# Reading a nanobody interface on a histidine-containing phosphotransfer protein

A lone glutamate gives this binding site its character. It is the only acidic residue on a helical face otherwise built from nonpolar and uncharged polar side chains, with an arginine at one edge. The target is the histidine-containing phosphotransfer protein from Turnera subulata, possibly shown here as a single domain. Proteins of this family relay phosphoryl groups in plant signaling. The binder is a nanobody, numbered sequentially along the chain shown.

Structures and binding outcomes alike were computed, and none of them was measured in the laboratory.

Target: MVGINIRLQQTNFIKHLQDQGILDNNFNNFLSLRIENPGLVVEVIAGFIHNSDTTISELNDQLHADDLDFAKVGHYVHQLKGSSASIGGYRMVLEVLGLRDGCYEGDRNKCFEAFEKVKEEYQILKENLVIISEVQQLEQTLMANVAARRARA

Starting design: QVQLVESGGGLVQAGGSLRLSCAASGRPISKMLMAWFRQAPGKEREFVAAVLPSGFTLYADSVKGRFTISRDNAKNTVFLQMNSLKPEDTAVYYCAAKELGRGGPTASYFEYWGQGTQVTVSS

This is the structural model for those sequences.
Amino acid sequence: MVGINIRLQQTNFIKHLQDQGILDNNFNNFLSLRIENPGLVVEVIAGFIHNSDTTISELNDQLHADDLDFAKVGHYVHQLKGSSASIGGYRMVLEVLGLRDGCYEGDRNKCFEAFEKVKEEYQILKENLVIISEVQQLEQTLMANVAARRARA
Amino acid sequence: QVQLVESGGGLVQAGGSLRLSCAASGRPISKMLMAWFRQAPGKEREFVAAVLPSGFTLYADSVKGRFTISRDNAKNTVFLQMNSLKPEDTAVYYCAAKELGRGGPTASYFEYWGQGTQVTVSS
């Protein structure tokens, strides 16, 4: 042990998020990858946020178009559901499924209401994923500094 | 640009307490990861504690349970409450900051550093 137990403290934080339903157990599979590829967690989180920001922007545009196209909305909903499920965003997936139901029914008002909930849950998920990513980056930096100092000693 | 100024250091007997302050200027700390480091004579600078905007905190094993990091966004200030001080806590204590969501951290991760405040714990 290097005298800093950041991983344990991060694990407790993640369990707290799982107790709230912000993350589910699928996220644990994702975490196992950081043992072999420490930078992978940071890259996957960044990719998810970038793609989700883009998809939510596209959903906003489609839902506010004069000529609302439920097929186009359905396409973006499918993408968002898949990526959210993969990262373990349980509460977000539930709201995305609500938007999918509105899209399937062709119900514009239901889609608007569900989309607002999707945006709310996405912001919560995004903010917590940023915390996990920044803590991972900090841990990597501190571990690299210790290794470099020991090599020079 | 962000400037960080530490204060509250001094001489204290073992078992005593000190509270360090880090006043930030230039930008609000509300979106920053704030941290404390320390450097004892002849040793490498080491991590002490960090607090994220969410209130999430991290501690080095050597200080966990004795030190508490906190922030006051309204005063643009971060604190380190140090209890049960030991002679091995003697060091210059530095405040550091990183803006969340900004691109590419350097090898040090932190973008801004204070000048430090001396803490001396006598036996």

The glutamate is Glu134 of the target. In the starting design, the binder's Lys98 formed a salt bridge with it, Tyr109 hydrogen-bonded to it and Leu100 packed against it. Around it, the binder's Leu52, Phe56 and Leu58 covered the target's Ile131, Val135, Phe13, Ile6 and Gln9. The binder's Phe37, Phe47 and Phe110 lay over the target's Leu138 and Leu142, while Glu44 and Arg45 met Arg149 at the edge. Each candidate below changed the best design so far, called the parent.

## 1. K98L

This mutation replaced a charged CDR3 side chain with a nonpolar one. In the parent, Lys98 made a salt bridge with the target's Glu134.

The candidate was predicted to improve binding and became the new parent. Leu98 packed against the target's Thr141 instead, and the whole binder shifted. Its Leu33 and Phe47 gained contact with the target's Leu138, while Tyr109 lost its hydrogen bond to Glu134. A nonpolar side chain probably suited this largely uncharged surface better, although the shift makes the cause hard to isolate.

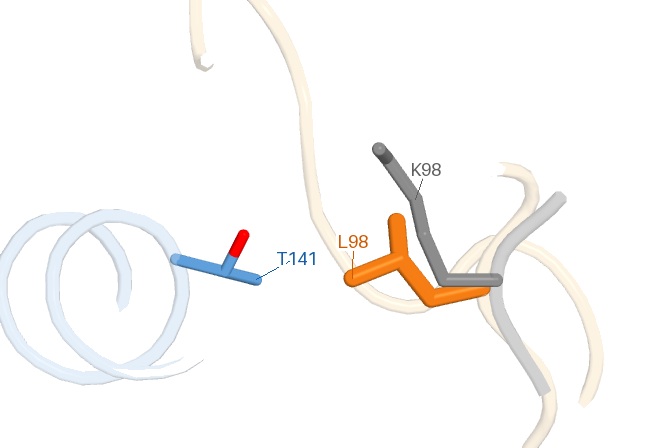
K98L, with the old side chain in gray, the new one in orange and the target's Thr141 in blue; the old binder is laid onto the new pose. In every panel, a dashed line is a polar contact in that particular model; the text follows the consensus of the predictions, so the two can differ.

## 2. P53E + F56V + F110Q

Three nonpolar side chains changed together. Pro53, in CDR2, packed on the target's Glu134. Phe56, also in CDR2, covered Phe13, Ile131 and Val135, and Phe110, in CDR3, rested on Leu138 and Thr141.

By the model, this candidate was less likely to bind, so the parent stayed. Glu53 made a backbone hydrogen bond to Glu134 but brought a second negative charge close to it. Val56 kept only Ile131, and Gln110 found no lasting partner on the target. Charge repulsion and lost nonpolar contact are both plausible reasons, and the trio cannot separate them.

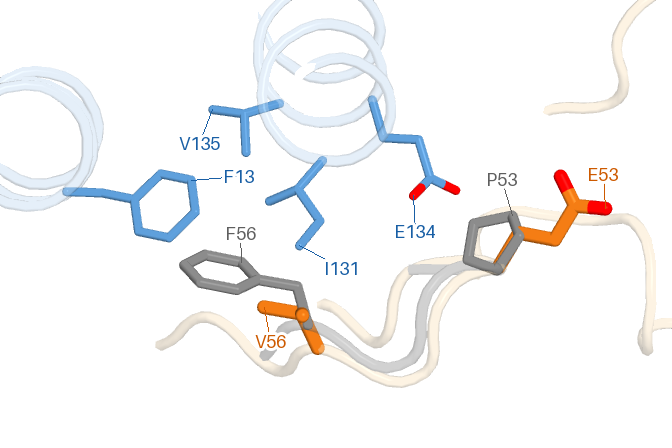
P53E and F56V beside the target's Phe13, Ile131, Glu134 and Val135.

## 3. S108D

This CDR3 mutation put a negative charge where the parent had a small polar side chain. Ser108 made only slight contact with the target's Thr141.

The prediction was essentially unchanged, and the parent was kept. Asp108 had an equally light contact, now with the target's Asn145. Elsewhere, the binder's Arg45 made a backbone hydrogen bond to Arg149, but its own positive charge also sat near that arginine. With so little contact at position 108 before or after, there was probably little to win or lose.

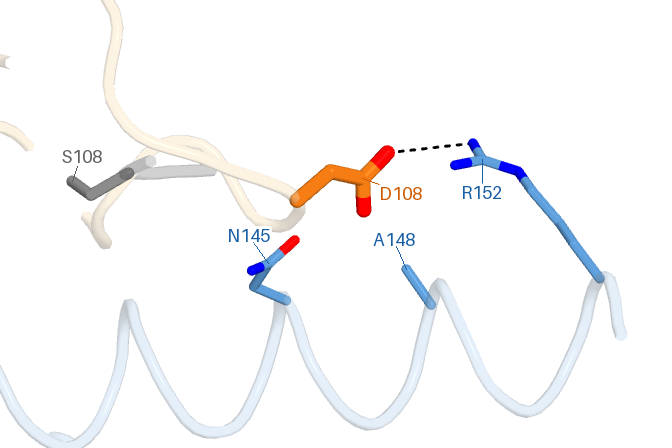
S108D near the target's Asn145, Ala148 and Arg152, with the old binder laid onto the new pose.

## 4. S54F

Here a small polar CDR2 residue became a large aromatic one. In the parent, Ser54 hydrogen-bonded to the target's Glu134 through both its backbone and its side chain.

The candidate was predicted to impair binding severely, and the parent remained in place. The model could not settle on a dependable placement for this binder, so its new contacts cannot be interpreted. Phenylalanine's bulk and its lack of a hydrogen-bonding group may both have counted against it.

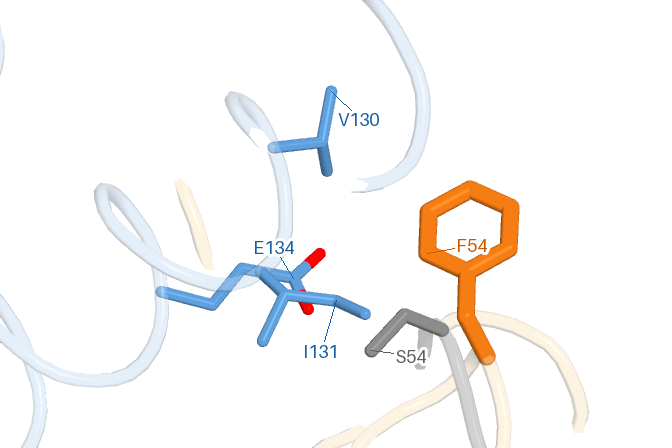
S54F in the region of the target's Val130, Ile131 and Glu134.

## 5. S54L + L58M + G101Y

Ser54 came with the same pair of hydrogen bonds to the target's Glu134. Leu58, in CDR2, packed on Gln9 and Val135, and Gly101, in CDR3, made a backbone hydrogen bond to Gln137.

The model judged this candidate less likely to bind, and the parent was not replaced. Leu54 lay against the target's Glu127, and both hydrogen bonds to Glu134 were gone. Met58 kept its partners and added Ile6, while Tyr101 retained the backbone hydrogen bond. The binder's Leu52 lost Val135. The clearest loss was at position 54, where leucine's side chain cannot hydrogen-bond, but the three mutations were not tested apart.

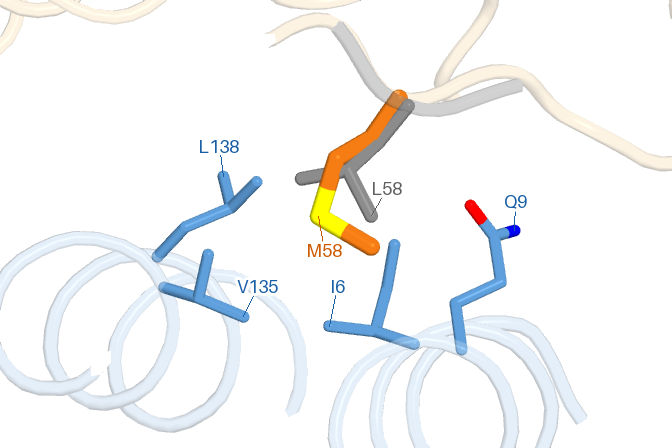
L58M with the target's Ile6, Gln9, Val135 and Leu138.

## 6. L52I + Y59Q + G104H

Leu52, in CDR2, packed on the target's Glu134 and Val135. Nearby, Tyr59 made a backbone hydrogen bond to Gln9. Gly104, in CDR3, grazed Val42 and Gln137.

Binding was predicted to be much impaired, so the parent carried on. Ile52 exchanged Val135 for Ile131 and kept Glu134. Gln59 lost the hydrogen bond and only brushed Gln9, while His104 had a slight contact with Val42. The binder's Phe47 and Phe110 both came away from the target's Leu138, although Tyr109 gained Asn145 and Ala148. Lost nonpolar contact around Leu138 may have contributed, but the contacts do not fully explain so large a drop.

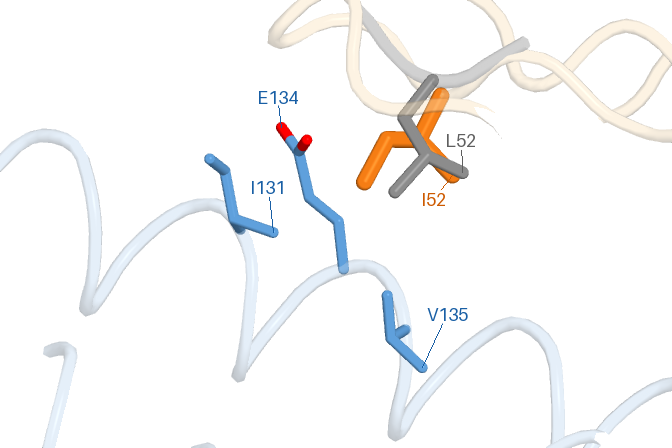
L52I against the target's Ile131, Glu134 and Val135.

## 7. S54V

This mutation tested position 54 by itself. As before, the parent's Ser54 held the target's Glu134 with one backbone and one side-chain hydrogen bond.

The candidate was predicted to impair binding, and the parent stayed. Val54 packed on the target's Ile131, but both hydrogen bonds disappeared and the binder's Leu52 lost Val135. Valine has no polar side-chain group to offer Glu134, and the added nonpolar contact apparently did not compensate.

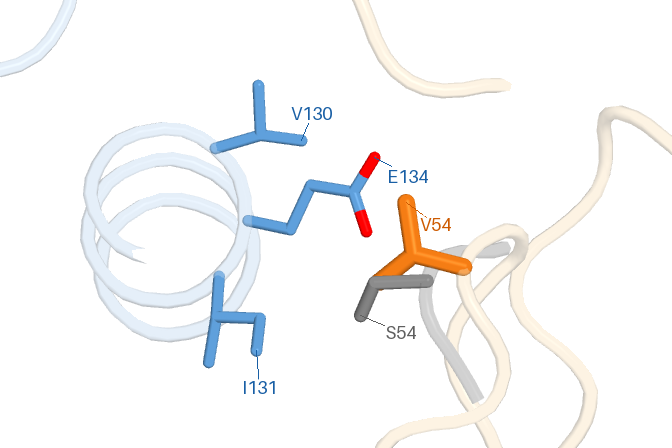
S54V alongside the target's Val130, Ile131 and Glu134.

## 8. Y59T + L100K + P105N

Tyr59 supplied a backbone hydrogen bond to the target's Gln9. In CDR3, Leu100 packed on Glu134 and Gln137, and Pro105 on Gly39 and Gln140.

This candidate was less likely to bind, by the model, and was not carried forward. Lys100 did form a salt bridge with the target's Glu134. However, Thr59 only skimmed Ile4 and Gln9, and Asn105 had no lasting contact. The new charge pair evidently did not outweigh the combined costs, which may include the packing lost at position 105.

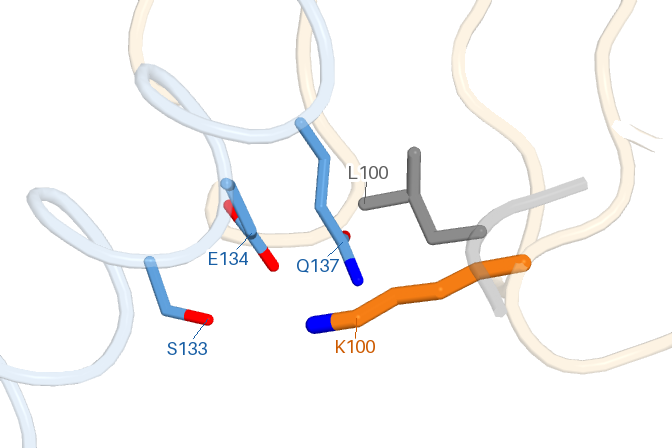
L100K near the target's Ser133, Glu134 and Gln137.

## 9. R102Y + T106I + A107P

All three mutations fell in CDR3, at positions with little hold on the target. Arg102 lightly touched Val42 and Ala46, while Thr106 and Ala107 had no steady partner.

The candidate was predicted to improve binding and became the new parent. Tyr102 hydrogen-bonded to the target's Glu134 and packed on it. Ile106 packed on Val42 and Gln137, and Pro107 packed on Gln137 while making a backbone hydrogen bond to Thr141. The binder's Ser54 gave up its hydrogen bonds to Glu134 and moved onto Ile131, where Leu52 joined it after leaving Val135. The added polar and nonpolar contacts likely helped together; credit cannot be divided among the three.

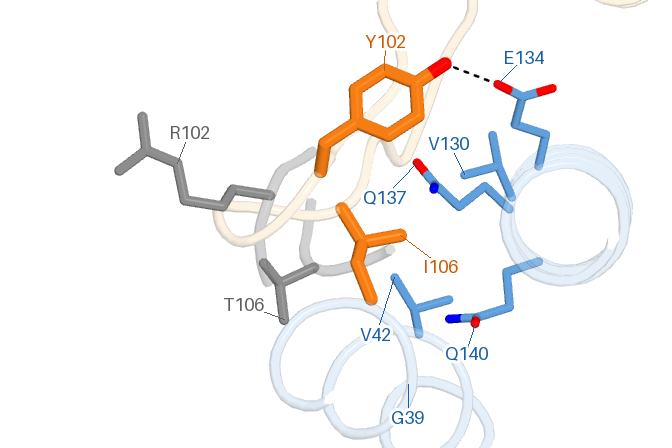
R102Y and T106I with the target's Gly39, Val42, Val130, Glu134, Gln137 and Gln140.

## 10. L100I + G101D + Y109E

Leu100 packed on the target's Glu134 and Gln137, and Gly101 made a backbone hydrogen bond to Gln137. Tyr109 had only a faint contact with Thr141.

The model saw no meaningful difference, so the parent was retained. Ile100 kept Gln137 but lost Glu134, Asp101 merely touched Gln137, and Glu109 stayed lightly against Thr141. Meanwhile, the binder's Ser54 recovered both hydrogen bonds to Glu134, and Leu52 returned to Val135 from Ile131. These gains may have offset the losses.

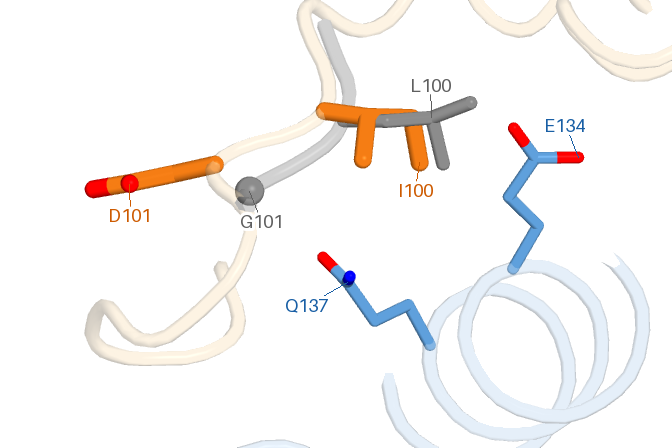
L100I and G101D beside the target's Glu134 and Gln137.

## 11. Y109E

This candidate made the position 109 change alone, swapping an aromatic side chain for a negatively charged one. Tyr109 lightly touched the target's Thr141.

Predicted binding was about level with the parent, which stayed in place. Glu109 had the same light contact. At the edge of the interface, the binder's Glu44 lost its salt bridge with the target's Arg149, and Arg45 came near that like-charged residue. Position 109 probably contributed too little contact for its chemistry to matter much.

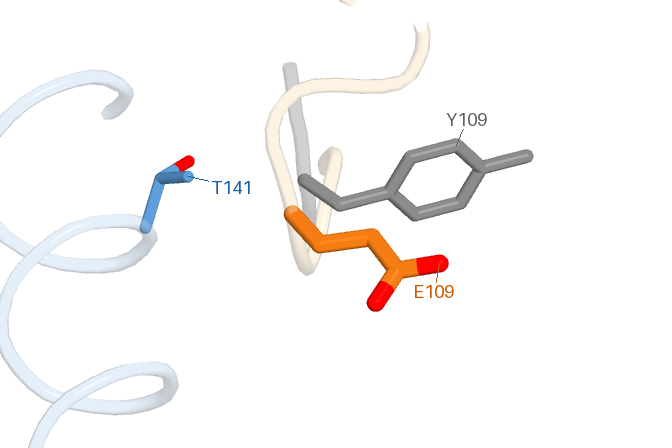
Y109E near the target's Thr141.

## 12. K31D

This mutation reversed a charge in CDR1. Lys31 had no steady contact with the target.

The prediction hardly moved, and the parent was kept. Asp31 had no steady contact either, so a side chain away from the interface probably had little influence.

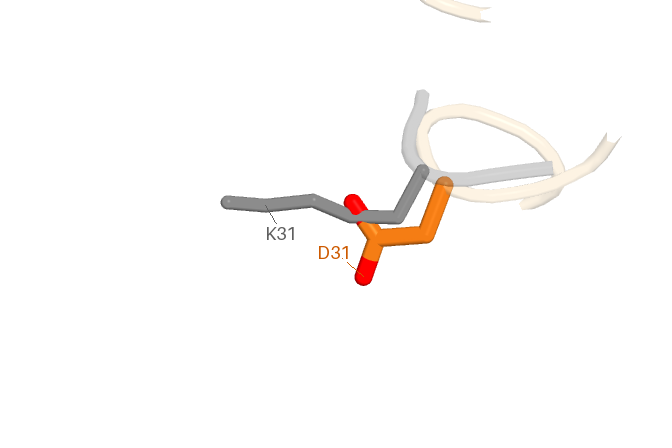
K31D, with no target residue close enough to be drawn.

## 13. I106V

This mutation shortened a nonpolar CDR3 side chain. Ile106 packed on the target's Val42 and Gln137.

The candidate was predicted to bind about as well as the parent, which was not replaced. Val106 kept Val42 but lost Gln137, and the binder's Leu52 lost Ile131. Valine is smaller but still nonpolar, which may be enough beside Val42.

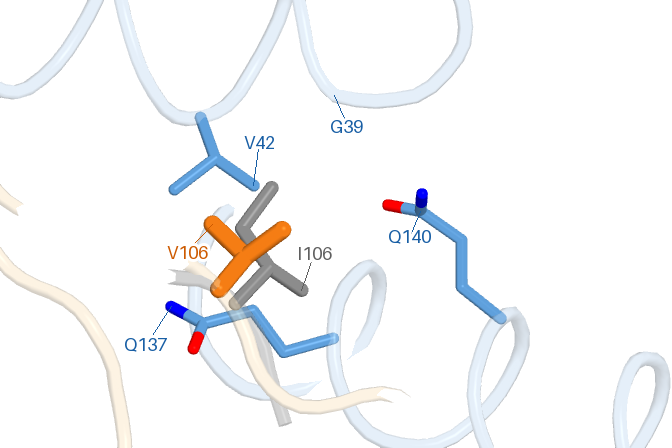
I106V with the target's Gly39, Val42, Gln137 and Gln140.

## 14. L52F + S54A + Y109I

Leu52 packed on the target's Ile131 and Glu134, and Ser54 on Ile131. Tyr109 again had just a light contact with Thr141.

This candidate was predicted to impair binding, leaving the parent in place. Phe52 kept Glu134 and reached Val135 and Leu138, but lost Ile131. Ala54 had no lasting contact, and Ile109 still only touched Thr141. The binder's Phe47 also lost Ile6, while Tyr102 gained Val130. Alanine's smaller, nonpolar side chain may have left a weak spot at position 54, though the trio does not prove it.

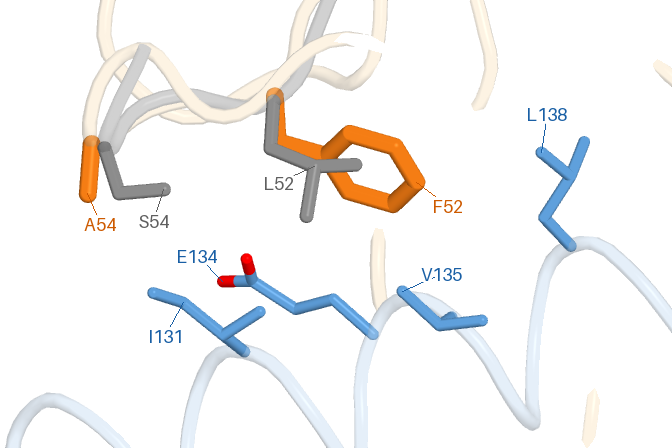
L52F and S54A around the target's Ile131, Glu134, Val135 and Leu138.

## 15. L100Y + S108Y + Y109A

Leu100 packed on the target's Glu134 and Gln137. Ser108 lightly touched Thr141, Ala144 and Asn145, and Tyr109 touched Thr141.

The candidate was less likely to bind, by the model, so the parent remained. Tyr100 kept both of its partners, Tyr108 packed on Ala144, and Ala109 still brushed Thr141. Elsewhere, the binder's Tyr102 no longer packed on Glu134 and Leu58 lost Ile6, yet Ser54 regained its hydrogen bonds to Glu134. These mixed changes do not clearly explain the result.

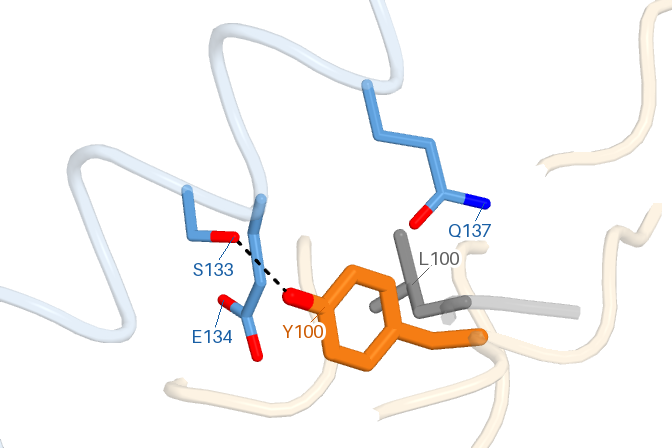
L100Y with the target's Ser133, Glu134 and Gln137.

## The best design

The overall best was candidate 9, which combined K98L with R102Y + T106I + A107P. It was predicted to bind better than the starting design, with a confidently modeled interface.

Best design: QVQLVESGGGLVQAGGSLRLSCAASGRPISKMLMAWFRQAPGKEREFVAAVLPSGFTLYADSVKGRFTISRDNAKNTVFLQMNSLKPEDTAVYYCAALELGYGGPIPSYFEYWGQGTQVTVSS

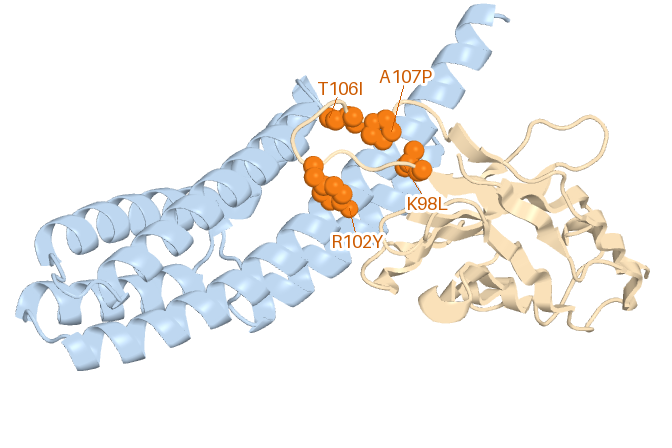
The whole complex, with the target in pale blue, the binder in pale orange and the side chains that differ from the start as orange spheres.

## What this target wants from a binder

The predictions favor a mostly nonpolar binder surface with a few well-placed polar contacts to the target's Glu134. In CDR3, leucine was favored over lysine at position 98. Tyr102, Ile106 and Pro107 were favored as a set, and valine was tolerated at 106. Leucine remained the choice at position 100: isoleucine appeared in a neutral group, while lysine and tyrosine appeared in weaker ones.

In CDR2, the clearest preference was for serine at position 54. Phenylalanine and valine each hurt the prediction alone, and leucine and alanine appeared in weaker groups. Yet Ser54's hydrogen bonds to Glu134 were absent from the best model, so they cannot be the whole explanation. Keeping Leu52, Phe56 and Leu58 over the target's Ile131, Val135, Phe13 and Ile6 is also sensible, as is keeping Tyr59 near Gln9. The evidence there comes only from grouped mutations. The same caution applies to Phe110, which, with the framework's Phe37 and Phe47, covers Leu138 and Leu142.

The predictions advise against bulk at position 54 and, less certainly, against negative charge at position 53, near Glu134. A salt bridge to Glu134 is no guarantee of success: losing one accompanied a gain at position 98, and adding one at 100 did not rescue its group. Positions 31, 108 and 109 offer more freedom, since a negatively charged residue was neutral at each when tested alone. That freedom may not extend to every side chain.